The site on the CdiI immunity protein domain-containing protein of Streptomyces carminius poses a mixed chemical problem. Its helices and loops set acidic side chains and arginines among prolines and other nonpolar residues, so a binder has to cover greasy surface while accommodating charges of both signs. The binder here is an antibody Fv. All structures and outcomes described are computed predictions, and none comes from an experiment.

Target sequence: MSSWEVEVKFPRIKGFSWWVESDEYETLEEGLRAGMESEHPGGCRQELPLLAAEVQEALLLFPDPTELESSLRPVVPWASVSILRQILQLVNRHASEQH

Starting Fv: VH: EVQLVQSGAEVKKPGASVKVSCKASGYIKDLGELYWVRQAPGQGLEWIGEIDLFEGYTNFNEKFKSRATLTVDTSTSTAYLELSSLRSEDTAVYYCARFPFKYYWGQGTLVTVSS VL: DIQMTQSPSSLSASVGDRVTITCKASQNIYSVLAWFQQKPGKAPKGLIRSADKLLSGVPSRFSGSGSGTDFTLTISSLQPEDFATYYCQQYLEAPYTFGQGTKVEIK

A model of the two together, with the target as the first chain:
Amino acid sequence: MSSWEVEVKFPRIKGFSWWVESDEYETLEEGLRAGMESEHPGGCRQELPLLAAEVQEALLLFPDPTELESSLRPVVPWASVSILRQILQLVNRHASEQH
Amino acid sequence: EVQLVQSGAEVKKPGASVKVSCKASGYIKDLGELYWVRQAPGQGLEWIGEIDLFEGYTNFNEKFKSRATLTVDTSTSTAYLELSSLRSEDTAVYYCARFPFKYYWGQGTLVTVSS
Amino acid sequence: DIQMTQSPSSLSASVGDRVTITCKASQNIYSVLAWFQQKPGKAPKGLIRSADKLLSGVPSRFSGSGSGTDFTLTISSLQPEDFATYYCQQYLEAPYTFGQGTKVEIK
Repeated sequence: MSSWEVEVKFPRIKGFSWWVESDEYETLEEGLRAGMESEHPGGCRQELPLLAAEVQEALLLFPDPTELESSLRPVVPWASVSILRQILQLVNRHASEQH
Repeated sequence: EVQLVQSGAEVKKPGASVKVSCKASGYIKDLGELYWVRQAPGQGLEWIGEIDLFEGYTNFNEKFKSRATLTVDTSTSTAYLELSSLRSEDTAVYYCARFPFKYYWGQGTLVTVSS
Repeated sequence: DIQMTQSPSSLSASVGDRVTITCKASQNIYSVLAWFQQKPGKAPKGLIRSADKLLSGVPSRFSGSGSGTDFTLTISSLQPEDFATYYCQQYLEAPYTFGQGTKVEIK
């Protein structure tokens, strides 16, 4: 998949880069949670489900972790199976907590 | 701030194994991926492998794949590199590091392999 | 494996000089490249991610540029504390290989 195709298919994963890579947060979970909270209150119902859908599609499209990383990192330099699955877990947890 | 603290220096004979620990000051799964890198005296940096701290997947530089094992113990927030069948050319400082962002490095563990 | 070749292997420069270090990848790595500084007896320290994004706490005299196969680390005005060895690393695909290093000595 070309880097252009990645930008078209996964714009929300790319847009989440700020929260993943920010120096403001000491841990990965803190940054991810801040990103989830930044969509509150209106974006929780619209944007977070779309982000989760992109993550799920990326994981299905690239079942080999090495291929997932090399395919996404040209556009999403932090991409890994670990981080993507943590994003998915946190989106699901945020939805069920109904803050 | 997250800190990575490694075990102390070791002296080993050829054919032995070594197990280097890397303890995180916070919850280790929050680091994402942990990389192991070594540096022989007077030489450059060499990537050994990685462990995905959330899912447990490992990936190795082919050079080390048959002799290296990466593990994590989440109850103690400690990751381990075990290298077996040691040779004199395995003498190096071994680092654990967080990647691909933040770039926190442990202080290094000198492993000396000599007869 | 993606090979990373740095040049020069070493250089000597004076305080205040502009220093340029290059890193060449054996294949396209886009901008998936980091730069590290290592002082004698110490662990490496990150300087730059994504080819040109300065890490927190790194002085603004450091900058990175390039994409594809050719990358550059620049120190705009060398300071005494910049005496160190510098490494590039690609992290596009494993094994995540480093360049051989460039030793910067202060005259």

Binder residues carry HC or LC for the heavy or light chain, and residues without a prefix belong to the target. Numbering runs sequentially along each chain and follows no antibody scheme. Each variant is made from the incumbent, the best design so far.

My guess is that HC F54->N/HC K102->S/LC Y30->I greatly weakens binding. In the starting design, HC F54 in CDR-H2 lies against S82, R85, Q86 and Q89. HC K102 in CDR-H3 hydrogen-bonds to the backbone of S22 and Y25, and LC Y30 in CDR-L1 rests on P74. The variant cannot be placed reliably on the target. Shortening three contact residues probably removes too much, though their shares cannot be separated.

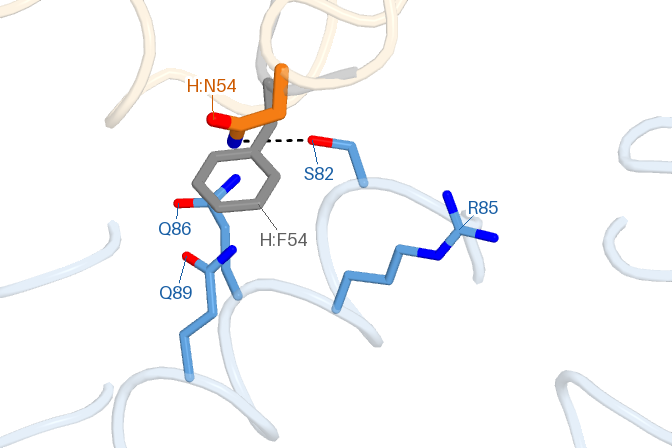
HC F54->N beside S82, R85, Q86 and Q89, with the old side chain in gray, the new one in orange and target residues in blue. Dashes in these pictures mark polar contacts in a single prediction; the text counts only contacts that most of the models share.

Prediction: HC D30->T/HC G32->R/LC Y96->G in the binder greatly weakens binding to the target. HC D30 sits near the like-charged E29, HC G32 grazes L28, S82 and Q86, and LC Y96 in CDR-L3 hydrogen-bonds to E69 and R73. No dependable complex emerges after the edits. Any relief of repulsion may be outweighed by losing the tyrosine's bonds or by crowding arginine into a glycine's space.

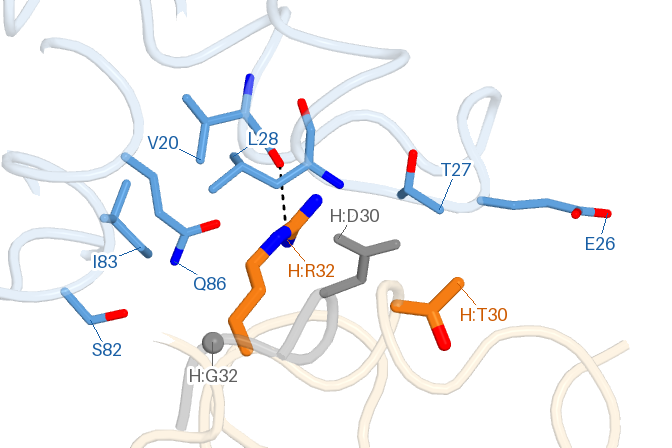
HC G32->R and HC D30->T, with target residues including E26, L28, S82 and Q86.

As a variant of the incumbent, LC Y30->R is predicted to be a much weaker binder. The tyrosine covers P74, whereas the arginine variant has no well-defined binding mode. Aromatic rings sit well against proline, and a flexible, charged side chain is probably a poor substitute.

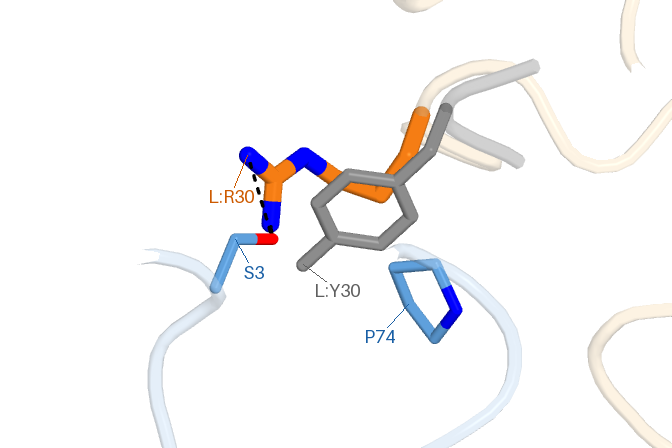
LC Y30->R near target S3 and P74.

Benchmarked against the incumbent, the HC D30->H/HC K102->R/LC S50->L variant ranks far lower for predicted binding. The edits replace the acid near E29, the lysine that bonds to target backbone, and a CDR-L2 serine that skims E21 and P77. The new contacts are too uncertain to read. All three side chains grow, so crowding is one possible cause.

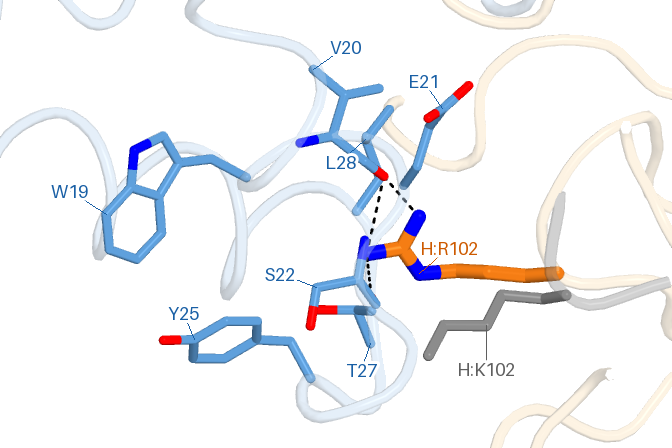
HC K102->R among target residues including V20, E21, S22 and Y25.

For the HC F101->L variant, predicted affinity relative to the incumbent stays about level. This CDR-H3 phenylalanine contacts V20 and I83, and leucine keeps both while also reaching W78. Elsewhere, LC S56 loses its hold on D23, and HC D30 no longer sits close to E29. The nonpolar patch appears not to require an aromatic ring. The edit is not kept.

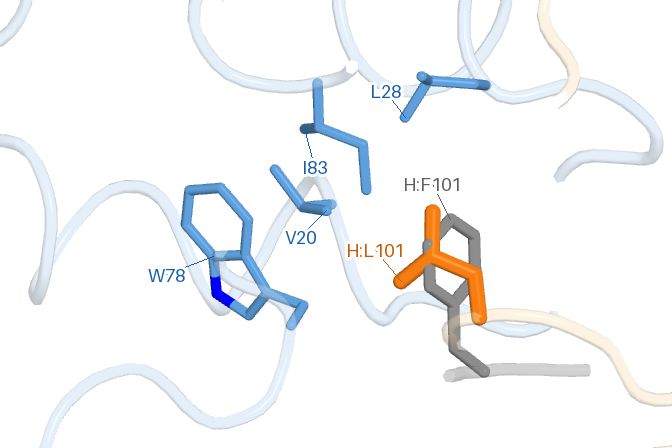
HC F101->L with target V20, L28, W78 and I83.

I expect that HC Y35->K/LC Y30->L/LC R49->Y weakens binding. HC Y35 only brushes R73, and lysine there brings a positive charge close to that arginine. The framework residue LC R49 forms a salt bridge with E21, which tyrosine can touch but cannot pair with by charge. LC L30 still covers P74, while HC D52 loses its bond to the S82 backbone. Poorer electrostatics is a plausible explanation, although no edit is isolated.

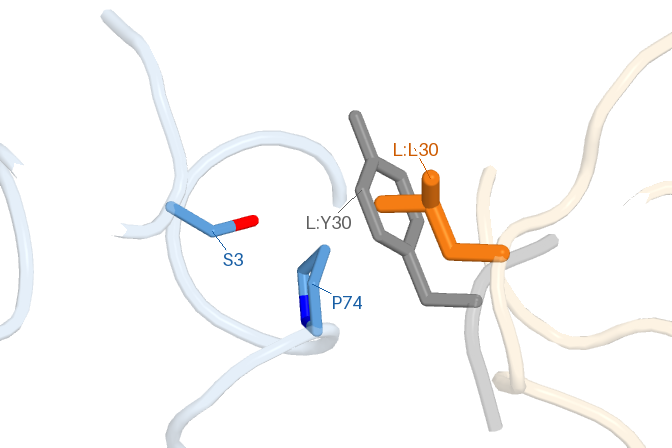
LC Y30->L near target S3 and P74.

Prediction: LC L55->F in the binder leaves binding to the target about as it is. Either side chain at this CDR-L2 position makes only glancing contact with D23, so the ring seems to have little to engage. HC E55 gains a contact with V81, but the starting design remains the incumbent.

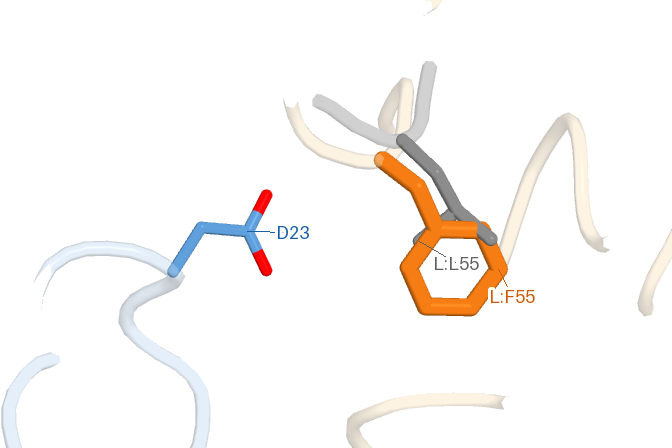
LC L55->F beside target D23.

As a variant of the incumbent, HC F54->W is modelled as a roughly equal binder. Tryptophan retains S82, Q86 and Q89 but gives up R85, and HC Y57 loses contact with V81. There appears to be room for a larger ring without any reward for it, and the edit is dropped.

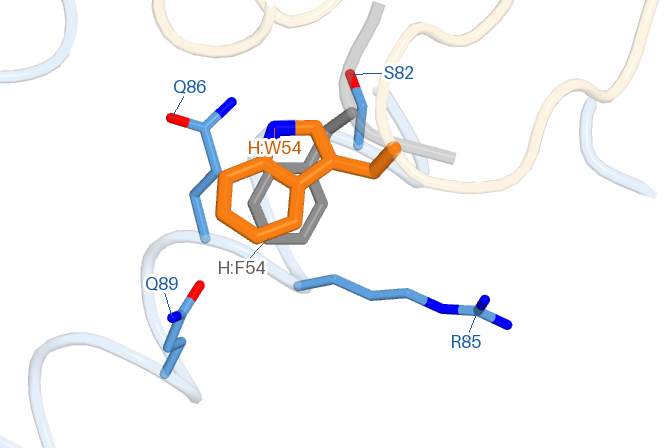
HC F54->W with target S82, R85, Q86 and Q89.

Benchmarked against the incumbent, the LC L92->W variant ranks far lower for computed binding. The CDR-L3 leucine fits against S70 and P74, and with tryptophan the Fv finds no convincing placement. The indole may be too bulky for this stretch of helix.

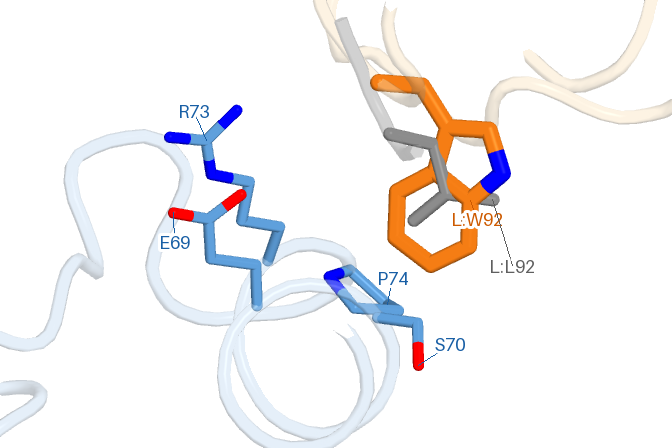
LC L92->W with target E69, S70, R73 and P74.

For the HC Y57->E variant, predicted affinity relative to the incumbent falls. The CDR-H2 tyrosine lies over P65 and V81, while the glutamate variant's geometry is uncertain. The edit likely strips cover from nonpolar surface and adds negative charge near the acidic D64.

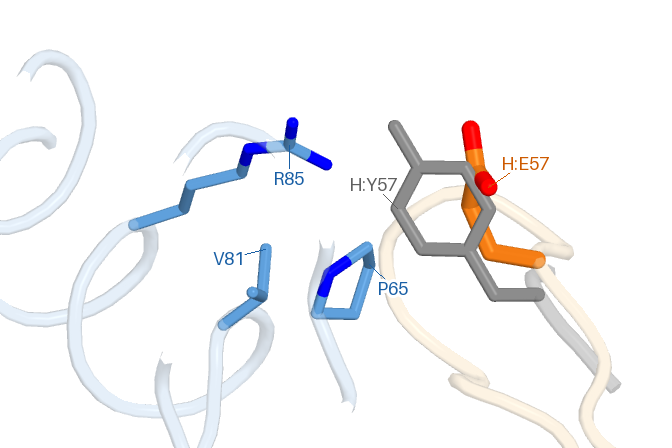
HC Y57->E with target P65, V81 and R85.

My guess is that HC D30->W leaves binding essentially unchanged. In CDR-H1, an acid close to E29 gives way to a ring that contacts E29, Q86, Q89 and L90, while HC Y57 comes away from V81. The exchange looks favorable, so the contacts do not explain the flat result. The edit is not carried forward.

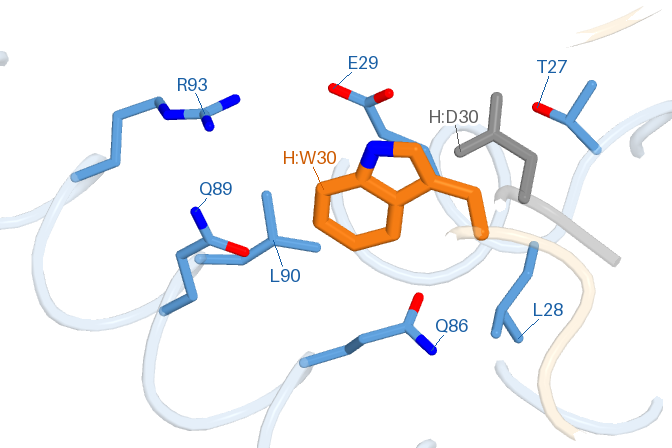
HC D30->W with target residues including E29, Q86, Q89 and L90.

Prediction: HC F99->L/HC P100->L/HC F101->L in the binder strengthens binding to the target. In CDR-H3, HC P100 has no persistent target contact, but its replacement reaches I83. HC L101 keeps V20 and I83, and HC position 99 has no steady partner before or after. HC K102 gains a salt bridge with E26, and LC K53 meets E21. In exchange, HC D52 loses its bond to the S82 backbone and HC F54 leaves R85 and Q89.

Since HC F101->L alone is about neutral, the gain probably needs at least one of the other edits. Replacing proline may both add nonpolar contact and let the loop settle differently. This variant becomes the incumbent.

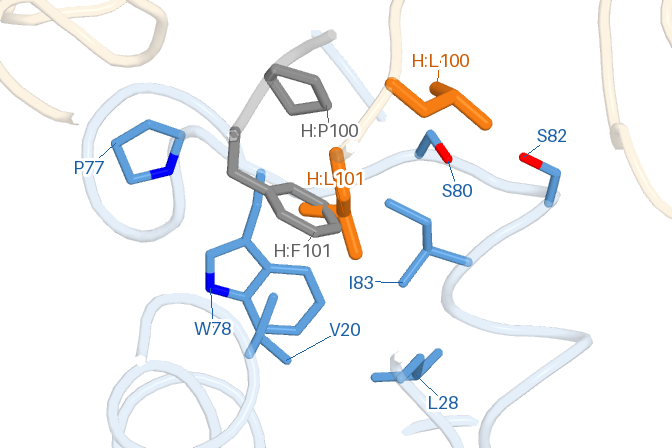
HC F101->L and HC P100->L, with target residues including V20, L28, W78 and I83.

As a variant of the new incumbent, HC L100->Q/LC V32->F/LC S50->W is predicted to be a much weaker binder. Beforehand, HC L100 contacts I83, LC V32 leans on R73 and LC S50 just reaches P77. Afterwards there is no trustworthy arrangement to inspect. A polar amide at the nonpolar patch could be responsible, as could either large ring in a small residue's place.

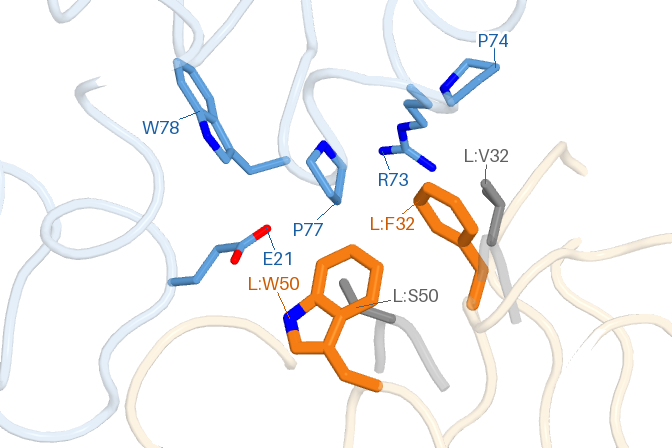
LC S50->W and LC V32->F with target E21, R73, P74, P77 and W78.

Benchmarked against the incumbent, the LC S31->P variant ranks about equally for predicted binding. The CDR-L1 serine has no lasting contact, and proline only skims P74 and P77. The position seems peripheral, and serine stays.

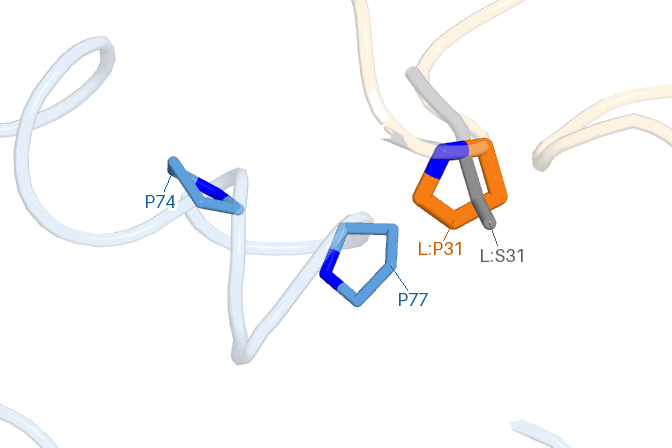
LC S31->P near target P74 and P77.

For the LC L92->F variant, computed affinity relative to the incumbent falls steeply. Phenylalanine touches S70 and P74 just as leucine does. HC K102 even gains a bond to the D23 backbone, and LC R49 adds contacts with E21, so the contacts do not account for the drop. Taken with the tryptophan result, it suggests that this position accommodates aromatic bulk poorly.

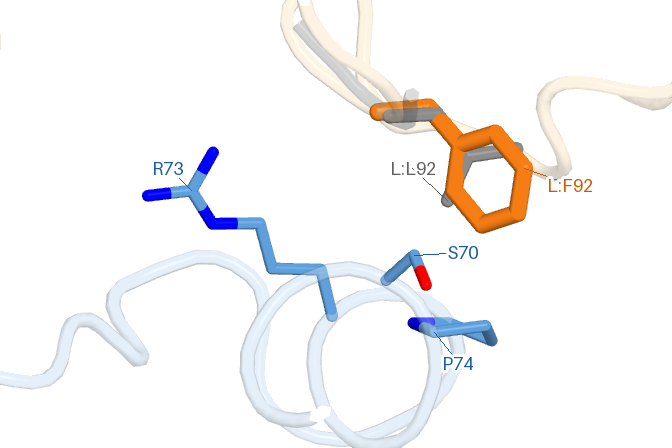
LC L92->F with target S70, R73 and P74.

I expect that HC E55->D strengthens binding. In the incumbent, this CDR-H2 glutamate lies against R85 without the salt bridge it has in the starting design. Aspartate, one methylene shorter, forms that bridge. HC F54 also regains R85, and HC Y57 gains a hydrogen bond to D64. The shorter acid may seat the whole loop better, and it joins the three leucines in the incumbent.

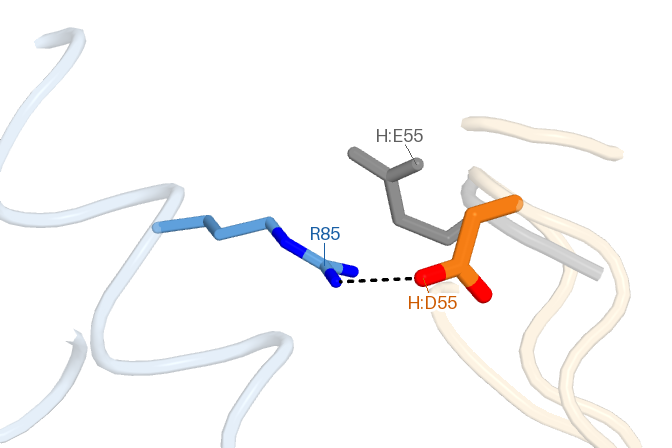
HC E55->D beside target R85.

Prediction: HC E33->H/HC Y57->M/HC N59->L in the binder weakens binding to the target. HC E33 in CDR-H1 hydrogen-bonds to S82 despite lying near the like-charged E69, whereas histidine hardly reaches S82. Methionine loses the tyrosine's bond to D64 and its contact with P65, and leucine meets T66 more loosely than asparagine does. CDR-H3 picks up W78, E21 and the Y25 backbone while losing its packing against E26. Those gains apparently fail to offset the losses at the edited positions.

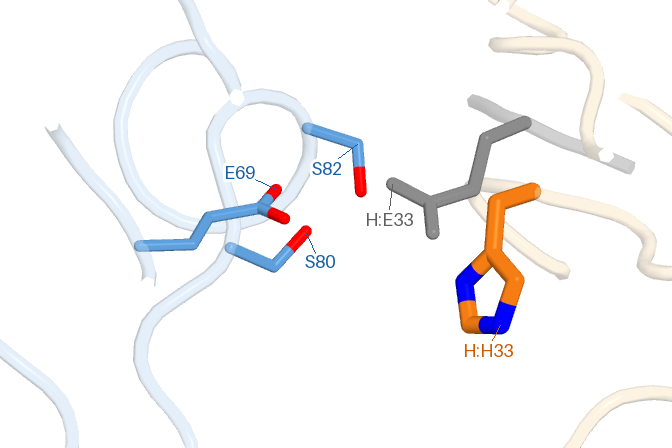
HC E33->H with target E69, S80 and S82.

As a variant of the incumbent, HC L53->T is predicted to be a stronger binder. Neither residue at this CDR-H2 position makes steady contact with the target, so the effect is presumably indirect. HC E33 gains hydrogen bonds to the backbone of V81 and S82, and HC L101 extends to L28, although HC D55 loses its salt bridge with R85. The smaller, branched threonine may let the neighboring loops settle closer. The edit is kept.

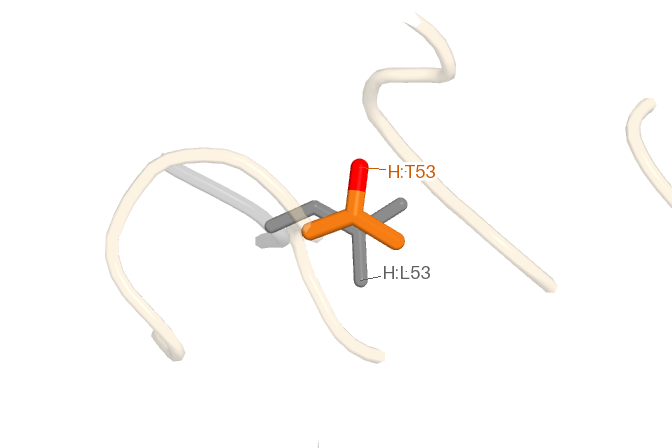
HC L53->T, with no target residue near enough to be drawn.

The best design overall carries HC L53->T/HC E55->D/HC F99->L/HC P100->L/HC F101->L, with the light chain unchanged. Its predicted binding is far better than that of the starting Fv, and its interface is modelled with confidence.

Final Fv: VH: EVQLVQSGAEVKKPGASVKVSCKASGYIKDLGELYWVRQAPGQGLEWIGEIDTFDGYTNFNEKFKSRATLTVDTSTSTAYLELSSLRSEDTAVYYCARLLLKYYWGQGTLVTVSS VL: DIQMTQSPSSLSASVGDRVTITCKASQNIYSVLAWFQQKPGKAPKGLIRSADKLLSGVPSRFSGSGSGTDFTLTISSLQPEDFATYYCQQYLEAPYTFGQGTKVEIK

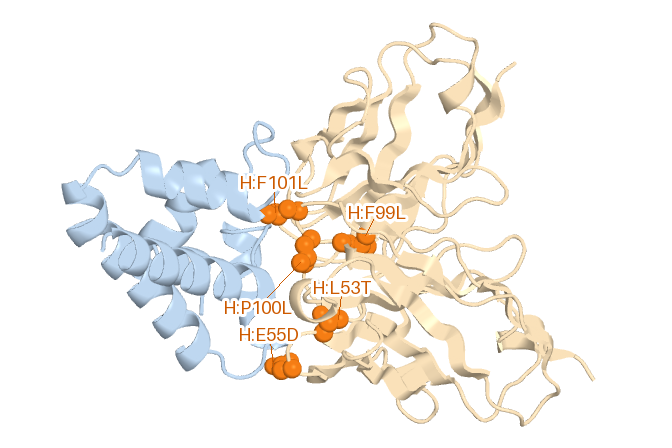
The whole final complex, with the target in pale blue, the binder in pale orange and side chains that differ from the start as orange spheres.

For this target, the predictions favor nonpolar CDR-H3 side chains over V20, L28 and I83, supplied here by leucines at HC positions 100 and 101, with HC K102 alongside E26. They favor polar partners for the nearby helix: HC E33 bonds to S82 and the V81 backbone, and a CDR-H2 acid pairs with R85, a role that HC D52 fills in the final design. That loop does best with threonine at HC position 53 and aspartate at HC position 55. Either phenylalanine or tryptophan serves at HC position 54, and HC Y57 offers both a ring for P65 and a hydrogen bond for D64.

On the light chain, the predictions favor keeping the fit around S70, R73, P74 and P77. That means tyrosine at LC position 30 and leucine at LC position 92, with the LC Y91 backbone bonding to R73 and, nearby, LC R49 pairing with E21. The clearest things to avoid are large aromatics at LC position 92, arginine at LC position 30 and glutamate at HC position 57. Bulk at LC positions 32 and 50, positive charge beside R73 and a polar residue facing I83 also look unfavorable, though that evidence comes only from combined edits.